How do you bind a surface that mixes greasy side chains with charged ones? This site on heat shock protein Hsp15 from Geminicoccaceae sets strand-borne valines and an isoleucine among arginines and glutamates. A binder has to cover the nonpolar parts without stranding charges away from water.

The target sequence is: MNASELRLDKWLWHARFARSRDKAAALIQERKVRINGQLATKLHHRLRLGDVVVLNDPSAIRVMRVRGLGLRRGSATDAVELYETLAVETA

The starting binder, a nanobody, is: QVQLQESGGGLVQAGGSLRLSCAVSGITVNKLINYWYRQAPGKQRELVAIILQRGIPVYADSAKGRFTISRDNTKNTVYLQMDNLKPEDTAVYYCNADRKSSDYWGQGTQVTVSS

The two are predicted to dock like this:
């Protein structure tokens, strides 16, 4: 049986938006992540399939729908299967 | 200071249309990521639509095909056009703005769709 949710910090690491769990935590702590429009403030926020993630980085704003949670941090090919890109807006 | 004011809500029959407005003051609207949310009685607030700084729209599944988010930079206003309204669209609709991770919220406008 697969889990229906995953900690936000772990998902950011699985999806390769961060190179480590510590860097995933930094994204959240620096107020760069929104879930369904709401600012994420907790590392352990429970992310679910279908959630909309906004990653607001100085180089680009990415809006993604969660398509998978990942059982582990896999390859780069595995990572791109965890989300659908809805929009990208570069600086 | 940044202020957001929603308007355009009201009572409408199922199948009807409304256009919500979010007038923004204190900052030019193209420096914001704007969101529309709604909250029905007894339910959690849910995302409806996003418009990015350069105008790229994103829609929640519940809004696709029926709602359109847009922006008029000369009026400094964000819009939500809602067509083919259904009773389940009944909610308080909120405009939100994100500038450099600062949140600004309007007070909300009631939309009621009668069957």
């Amino acid at each position: 049986m697969n889990a229906s949710e995953l900690r936000l910090d772990k998902w950011l690491w699985h999806a390769r938006f961060a190179r480590s769990r510590d860097k995933a935590a930094a994204l959240i702590q620096e107020r760069k992540v929104r879930i369904n429009g709401q600012l994420a403030t907790k590392l352990h926020h429970r992310l679910r399939l279908g959630d909309v993630v906004v990653l607001n980085d100085p180089s680009a704003i990415r809006v993604m729908r969660v398509r998978g949670l990942g059982l582990r941090r896999g390859s780069a090919t595995d990572a791109v299967e965890l989300y659908e890109t809805l929009a990208v807006e570069t600086a | 200071q940044v202020q957001l004011q929603e308007s355009g809500g009201g009572l409408v029959q199922a199948g009807g249309s409304l256009r919500l407005s979010c007038a923004v003051s204190g900052i030019t609207v193209n420096k914001l990521i704007n969101y529309w949310y709604r909250q029905a009685p007894g339910k959690q607030r849910e995302l409806v639509a996003i418009i990015l700084q350069r105008g790229i729209p994103v829609y929640a599944d519940s809004a696709k095909g029926r709602f359109t988010i847009s922006r008029d930079n000369t009026k400094n206003t964000v819009y939500l056009q809602m067509d083919n309204l259904k009773p389940e669209d009944t909610a308080v609709y909120y405009c939100n703005a994100d500038r450099k991770s600062s949140d600004y919220w309007g007070q909300g406008t009631q939309v009621t769709v009668s069957s």

All structures and binding changes here are computed predictions, not measurements. Numbering runs sequentially along each chain, without an antibody scheme. Every replacement is in the binder, and each candidate is compared with the baseline, the best design so far.

## Isoleucine at 103

The binder's D103, in the CDR3 loop, forms a salt bridge with target R34. Would you keep D to I at position 103 or drop it? Either way, predicted binding hardly shifts, so the baseline stays.

Isoleucine rests against target R34 and L39, while binder Y37 and N96 gain hydrogen bonds to that arginine, perhaps offsetting the lost bridge.

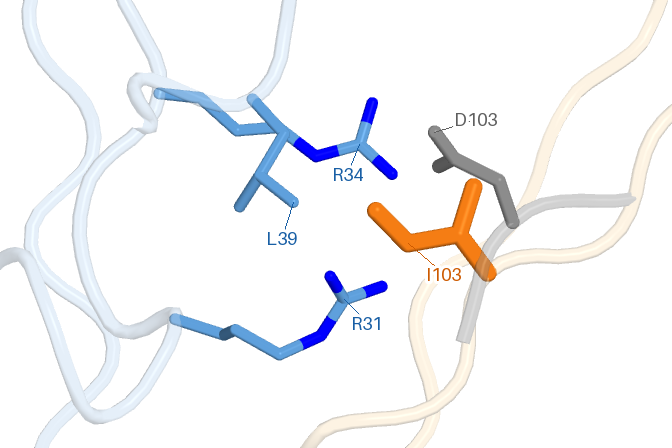
D to I at position 103 near target R31, R34 and L39, with the old side chain gray, the new orange and the target blue. Throughout, dashed lines are the polar contacts of just the one model drawn; the discussion ignores those that don't recur across predictions.

## Positions 35, 53 and 101

This candidate combines Y to H at position 35, Q to R at 53 and S to V at 101. The old tyrosine touches target R34 and G37, the glutamine's backbone bonds to target E89, and the serine hydrogen-bonds with target R31. Does it retain less affinity than the baseline? Yes, far less is predicted.

H35 loses target G37 and V101 only grazes target R31, although R53 keeps the backbone bond and meets target I61. Either loss could matter.

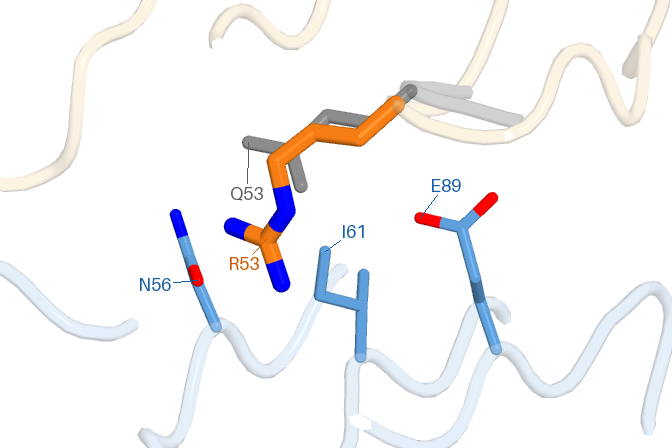
Q to R at position 53, with target N56, I61 and E89.

## Glycine at 52

The binder's L52, in CDR2, lies against target V63 and E89. Would L to G at position 52 make binding worse or better? Much worse, the model predicts.

No reliable bound structure emerges. Glycine probably removes important nonpolar contact and may loosen the loop.

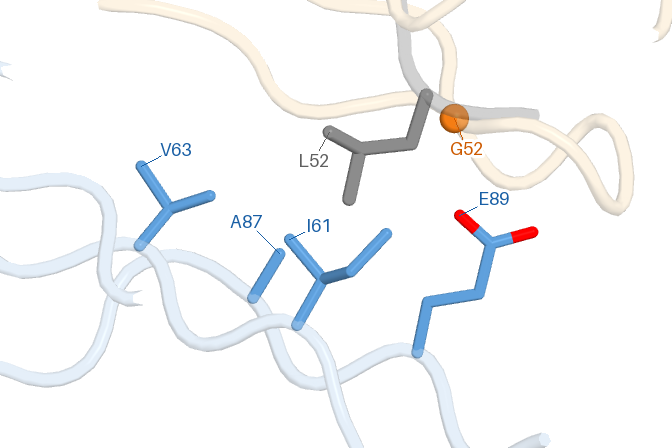
L to G at position 52, with target I61, V63, A87 and E89.

## Positions 35, 98 and 101

Next come Y to H at position 35, D to F at 98 and S to D at 101. The originals contact target R31, R34 and G37, with binder D98 salt-bridging the second arginine. Would this candidate bind any differently? Yes, far more weakly, by prediction.

F98 touches target R34 without pairing charges, H35 nearly loses contact, and D101 keeps only part of the hydrogen bonding to target R31. Histidine at 35 is again a suspect, but is never tested alone.

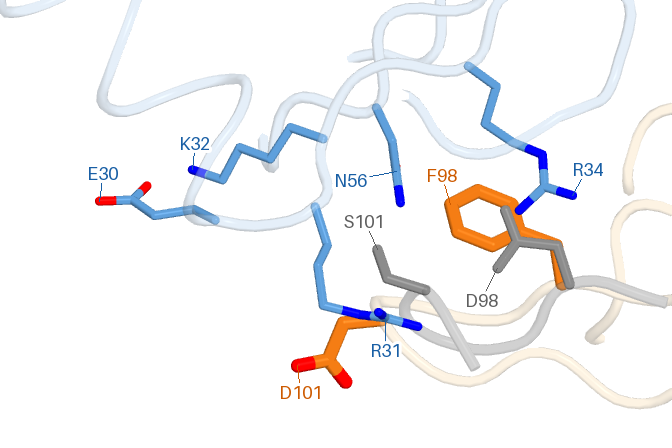
S to D at position 101 and D to F at 98, with target R31 and R34.

## Positions 33, 50 and 56

Binder I33 leans on target I61, binder I50 skims target V54 and V63, and binder I56 skims target A87 through E89. Is combining I to S at position 33, I to L at 50 and I to V at 56 likely to harm binding? Yes, the predicted harm is large.

The binder cannot be placed with confidence. Losing nonpolar bulk at 33 is a plausible but unproven cause.

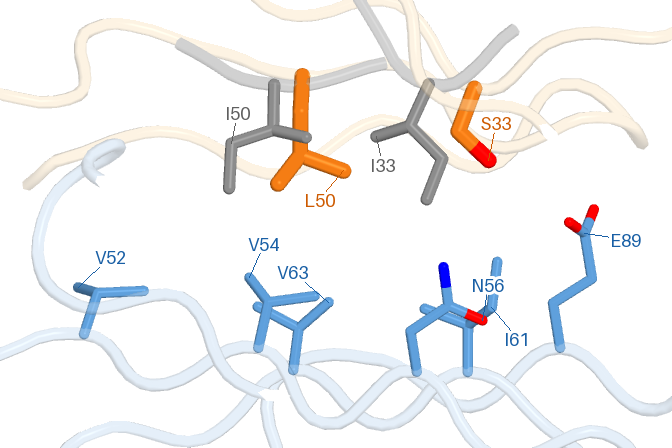
I to S at position 33 and I to L at 50, with target V54, I61 and V63.

## Serine at 56

The binder's I56 only brushes target A87, V88 and E89. Would you keep I to S at position 56 or drop it? Keep it; predicted binding improves, and this becomes the baseline.

Serine hydrogen-bonds to target E89 through both backbone and side chain, and binder G55 adds a backbone bond. A small hydroxyl-bearing residue seems to suit the glutamate better than a hydrocarbon does.

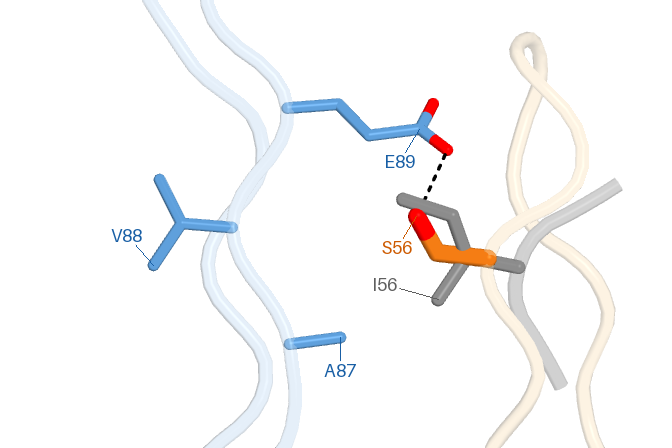
I to S at position 56, with target A87, V88 and E89.

## Phenylalanine at 59

The binder's Y59 scarcely reaches target R65. Does Y to F at position 59 cost affinity? No, computed affinity is about the same, and tyrosine stays.

Phenylalanine is similarly peripheral, suggesting that the hydroxyl contributes little.

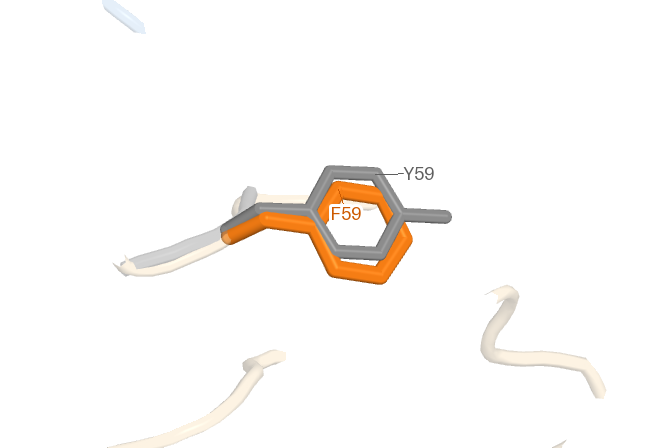
Y to F at position 59, with no target residue close enough to draw.

## Proline at 53

The binder's Q53 now touches target I61 and makes a backbone hydrogen bond to target E89. Would Q to P at position 53 make binding worse or better? Better, in the model, so proline joins the baseline.

It gives up that bond but keeps the I61 contact, and binder I33 gains contact with target N56. Proline's ring may hold CDR2 in a favorable shape.

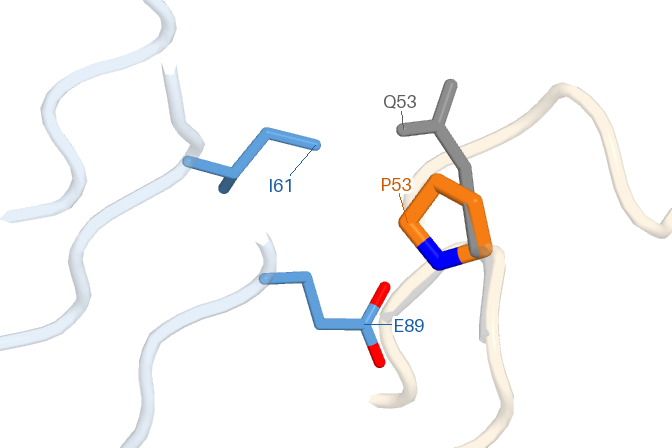
Q to P at position 53, with target I61 and E89.

## Glutamate at 52

The binder's L52 now nestles against target I61, V63 and E89. Would L to E at position 52 change binding? Yes, it is predicted to be far weaker.

There is no trustworthy structure to inspect, but a negative charge probably fits poorly among nonpolar side chains and beside another glutamate.

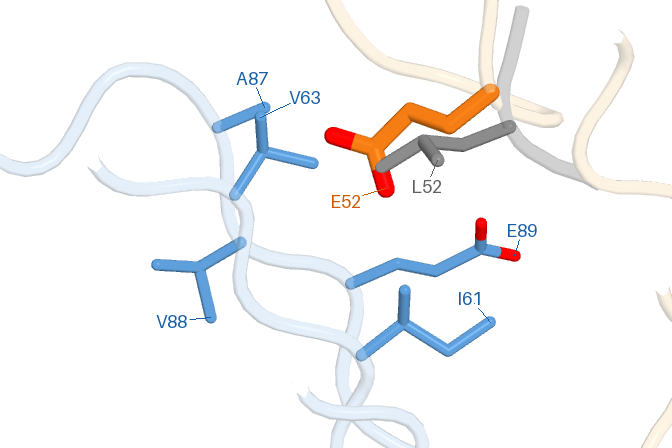
L to E at position 52, with target I61, V63 and E89.

## Positions 30, 57 and 101

Consider N to S at position 30, P to A at 57 and S to Y at 101. Only the old serine has steady contacts, hydrogen-bonding with target E30 and R31. Is the combination likely to be harmful? No, it is predicted to be neutral, and the baseline stands.

Y101 spreads across target R31, K32 and N56, trading the bond to E30's backbone for one to N56's. The other replacements make no lasting contact.

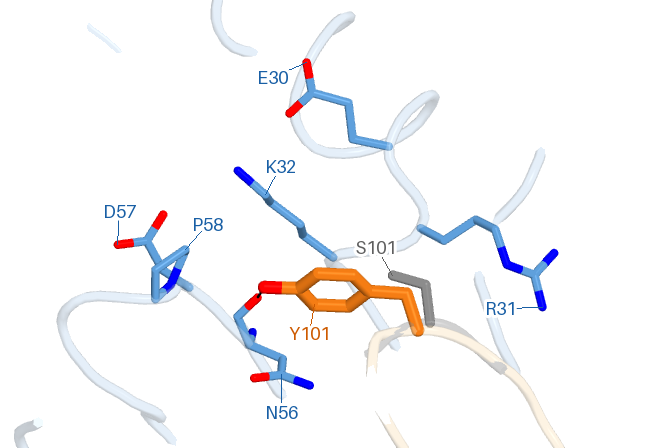
S to Y at position 101, with target E30, R31, K32 and N56.

## Positions 32, 101 and 103

S to Y at position 101 returns, with L to A at 32 and D to E at 103. The serine bonds to target E30 and R31, the leucine has no steady partner, and the aspartate pairs with target R34. Keep this candidate or drop it? Keep it; modelled binding improves, and all three replacements carry forward.

Y101 again covers target R31, K32 and N56, E103 preserves the salt bridge, and A32 stays out of contact. Some packing elsewhere shifts or disappears. The contacts do not explain why this combination outperforms the previous one.

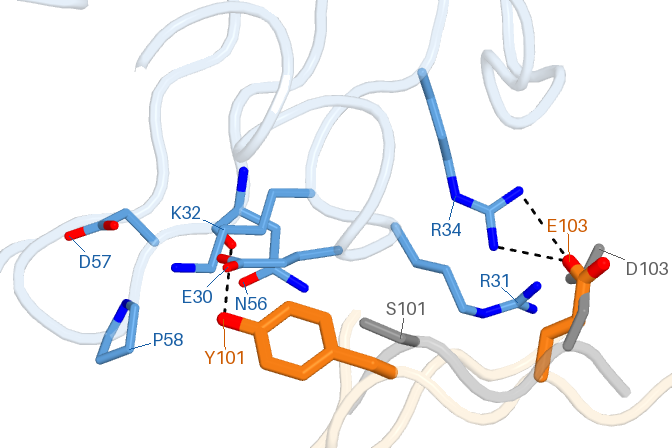
S to Y at position 101 and D to E at 103, with target R31, K32, R34 and N56.

## Aspartate at 103

The binder's E103 pairs with target R34. Does going back, E to D at position 103, leave less affinity? No, about the same is expected, and glutamate stays.

Aspartate bridges to both target R31 and R34. The acid's length therefore seems unlikely to explain the preceding gain alone.

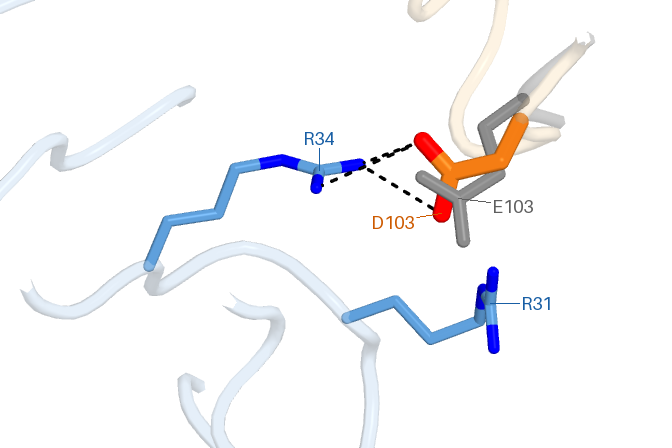
E to D at position 103, with target R31 and R34.

## Arginine at 35

The binder's Y35, in CDR1, touches and hydrogen-bonds to target R34. Would Y to R at position 35 make binding worse or better? Neither, the model suggests, so tyrosine remains.

The new arginine lies against target R34 despite their like charges. Retained contact may make up for the repulsion.

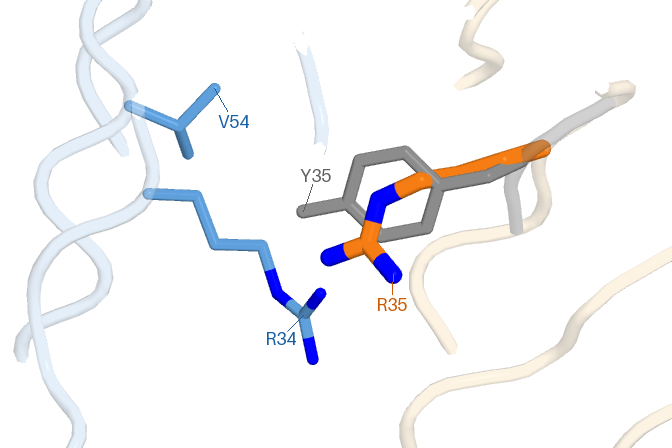
Y to R at position 35, with target R34 and V54.

## Glutamine at 103

E to Q at position 103 removes a charge that pairs with target R34. Would binding differ? No, essentially no change is predicted, and the baseline holds.

Glutamine and binder N96 both hydrogen-bond to that arginine, while binder Y35 stops doing so. Neutral contacts can apparently stand in for this salt bridge.

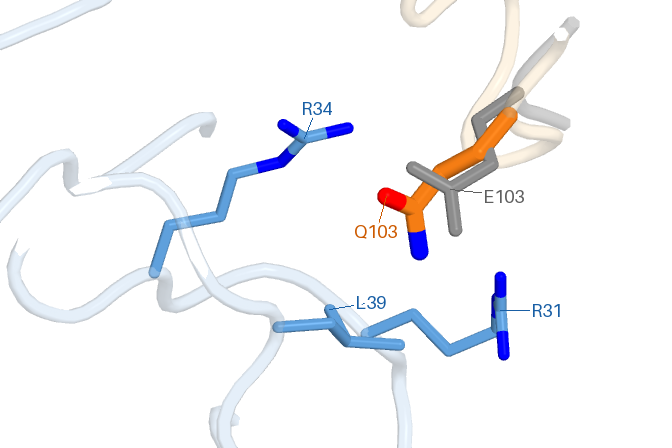
E to Q at position 103, with target R31, R34 and L39.

## Threonine at 56

The binder's S56 hydrogen-bonds to target E89. Is S to T at position 56 likely to hurt? No, the computed effect is neutral, and serine stays.

Threonine makes the same bonds, apparently with room for its extra methyl group.

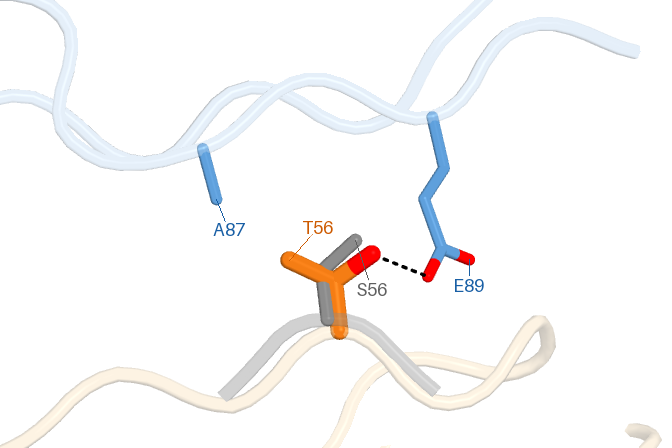
S to T at position 56, with target A87 and E89.

## Glycine at 54

The binder's R54 lies along target E89, bonding to it and to the backbone of target T90. Would you keep R to G at position 54? Either choice gives similar predicted binding, so arginine remains.

Glycine retains just the backbone bond to target E89, suggesting that the side chain is dispensable.

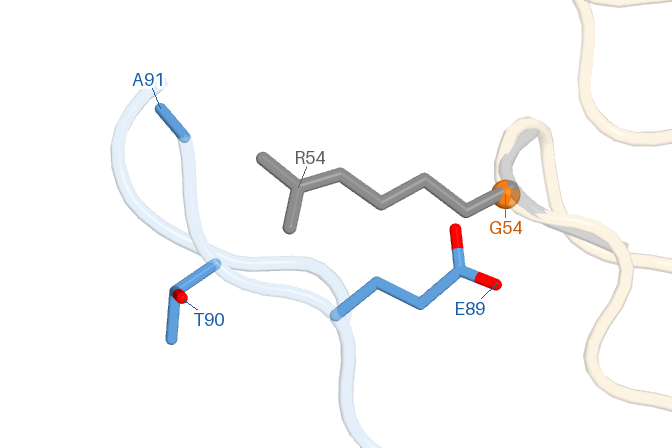
R to G at position 54, with target E89, T90 and A91.

## Positions 35, 56 and 101

This candidate carries Y to F at position 35, S to P at 56 and Y to S at 101. The outgoing residues hydrogen-bond to the target at R34, at E89, and at R31 and N56, respectively. Does it retain less affinity? Yes, less is predicted, and it is dropped.

F35 loses its hydrogen bond, and S101 contacts only target R31. Binder P56 and G55 no longer bond to target E89, a plausible cause that cannot be separated from the others.

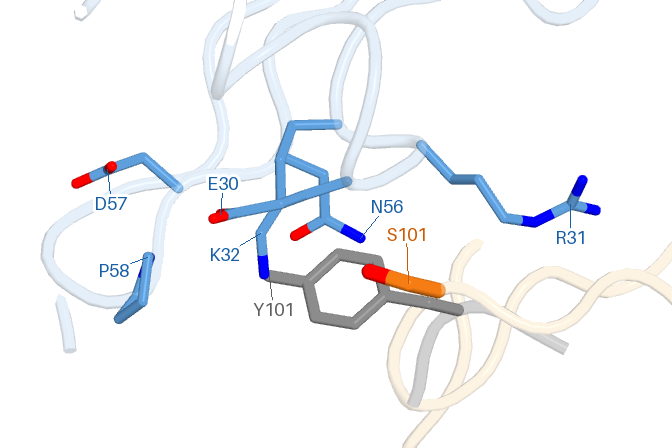
Y to S at position 101, with target R31, K32 and N56.

## Asparagine at 55

The binder's G55 bonds to target E89 through its backbone. Would G to N at position 55 be worse or better for binding? Neither, by prediction, and glycine stays.

Asparagine preserves the backbone bond, which is probably what counts here.

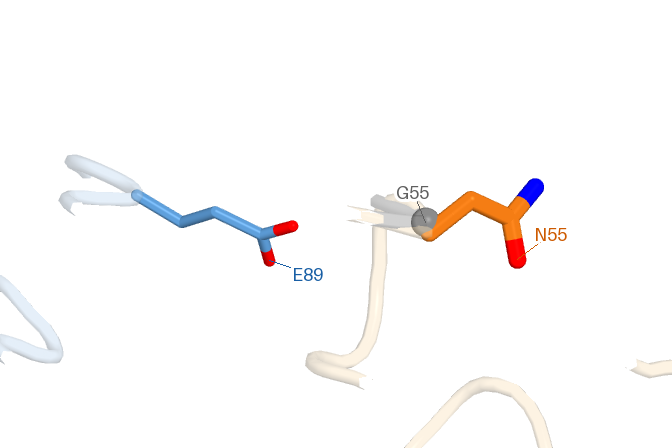
G to N at position 55, with target E89.

## What this target wants

The best design carries S56, P53, A32, Y101 and E103, and is predicted to bind far better than the start, with a confidently modelled interface.

Its sequence is: QVQLQESGGGLVQAGGSLRLSCAVSGITVNKAINYWYRQAPGKQRELVAIILPRGSPVYADSAKGRFTISRDNTKNTVYLQMDNLKPEDTAVYYCNADRKYSEYWGQGTQVTVSS

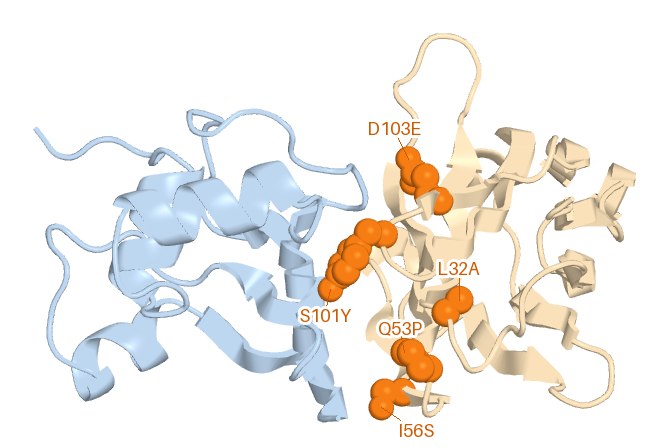
The final complex, with the target pale blue, the binder pale orange and side chains that differ from the start as orange spheres.

The predictions favor nonpolar cover for target I61 and V63, supplied by binder I33, L52, P53 and V58. The evidence is clearest for leucine at 52, where glycine and glutamate should be avoided, and for proline at 53. Around target E89, they favor backbone hydrogen bonds from binder positions 54 to 56, with serine or threonine at 56 and more freedom at 54 and 55.

Target R34 is surrounded by binder Y35, Y37, D98 and E103. Position 103 need not be acidic, and 35 tolerates arginine. Tyrosine at 101 reaches target R31, K32 and N56, though its benefit alone is unproven. Serine at 33, histidine at 35, proline at 56 and phenylalanine at 98 deserve caution, since each appears only in combinations predicted to weaken binding.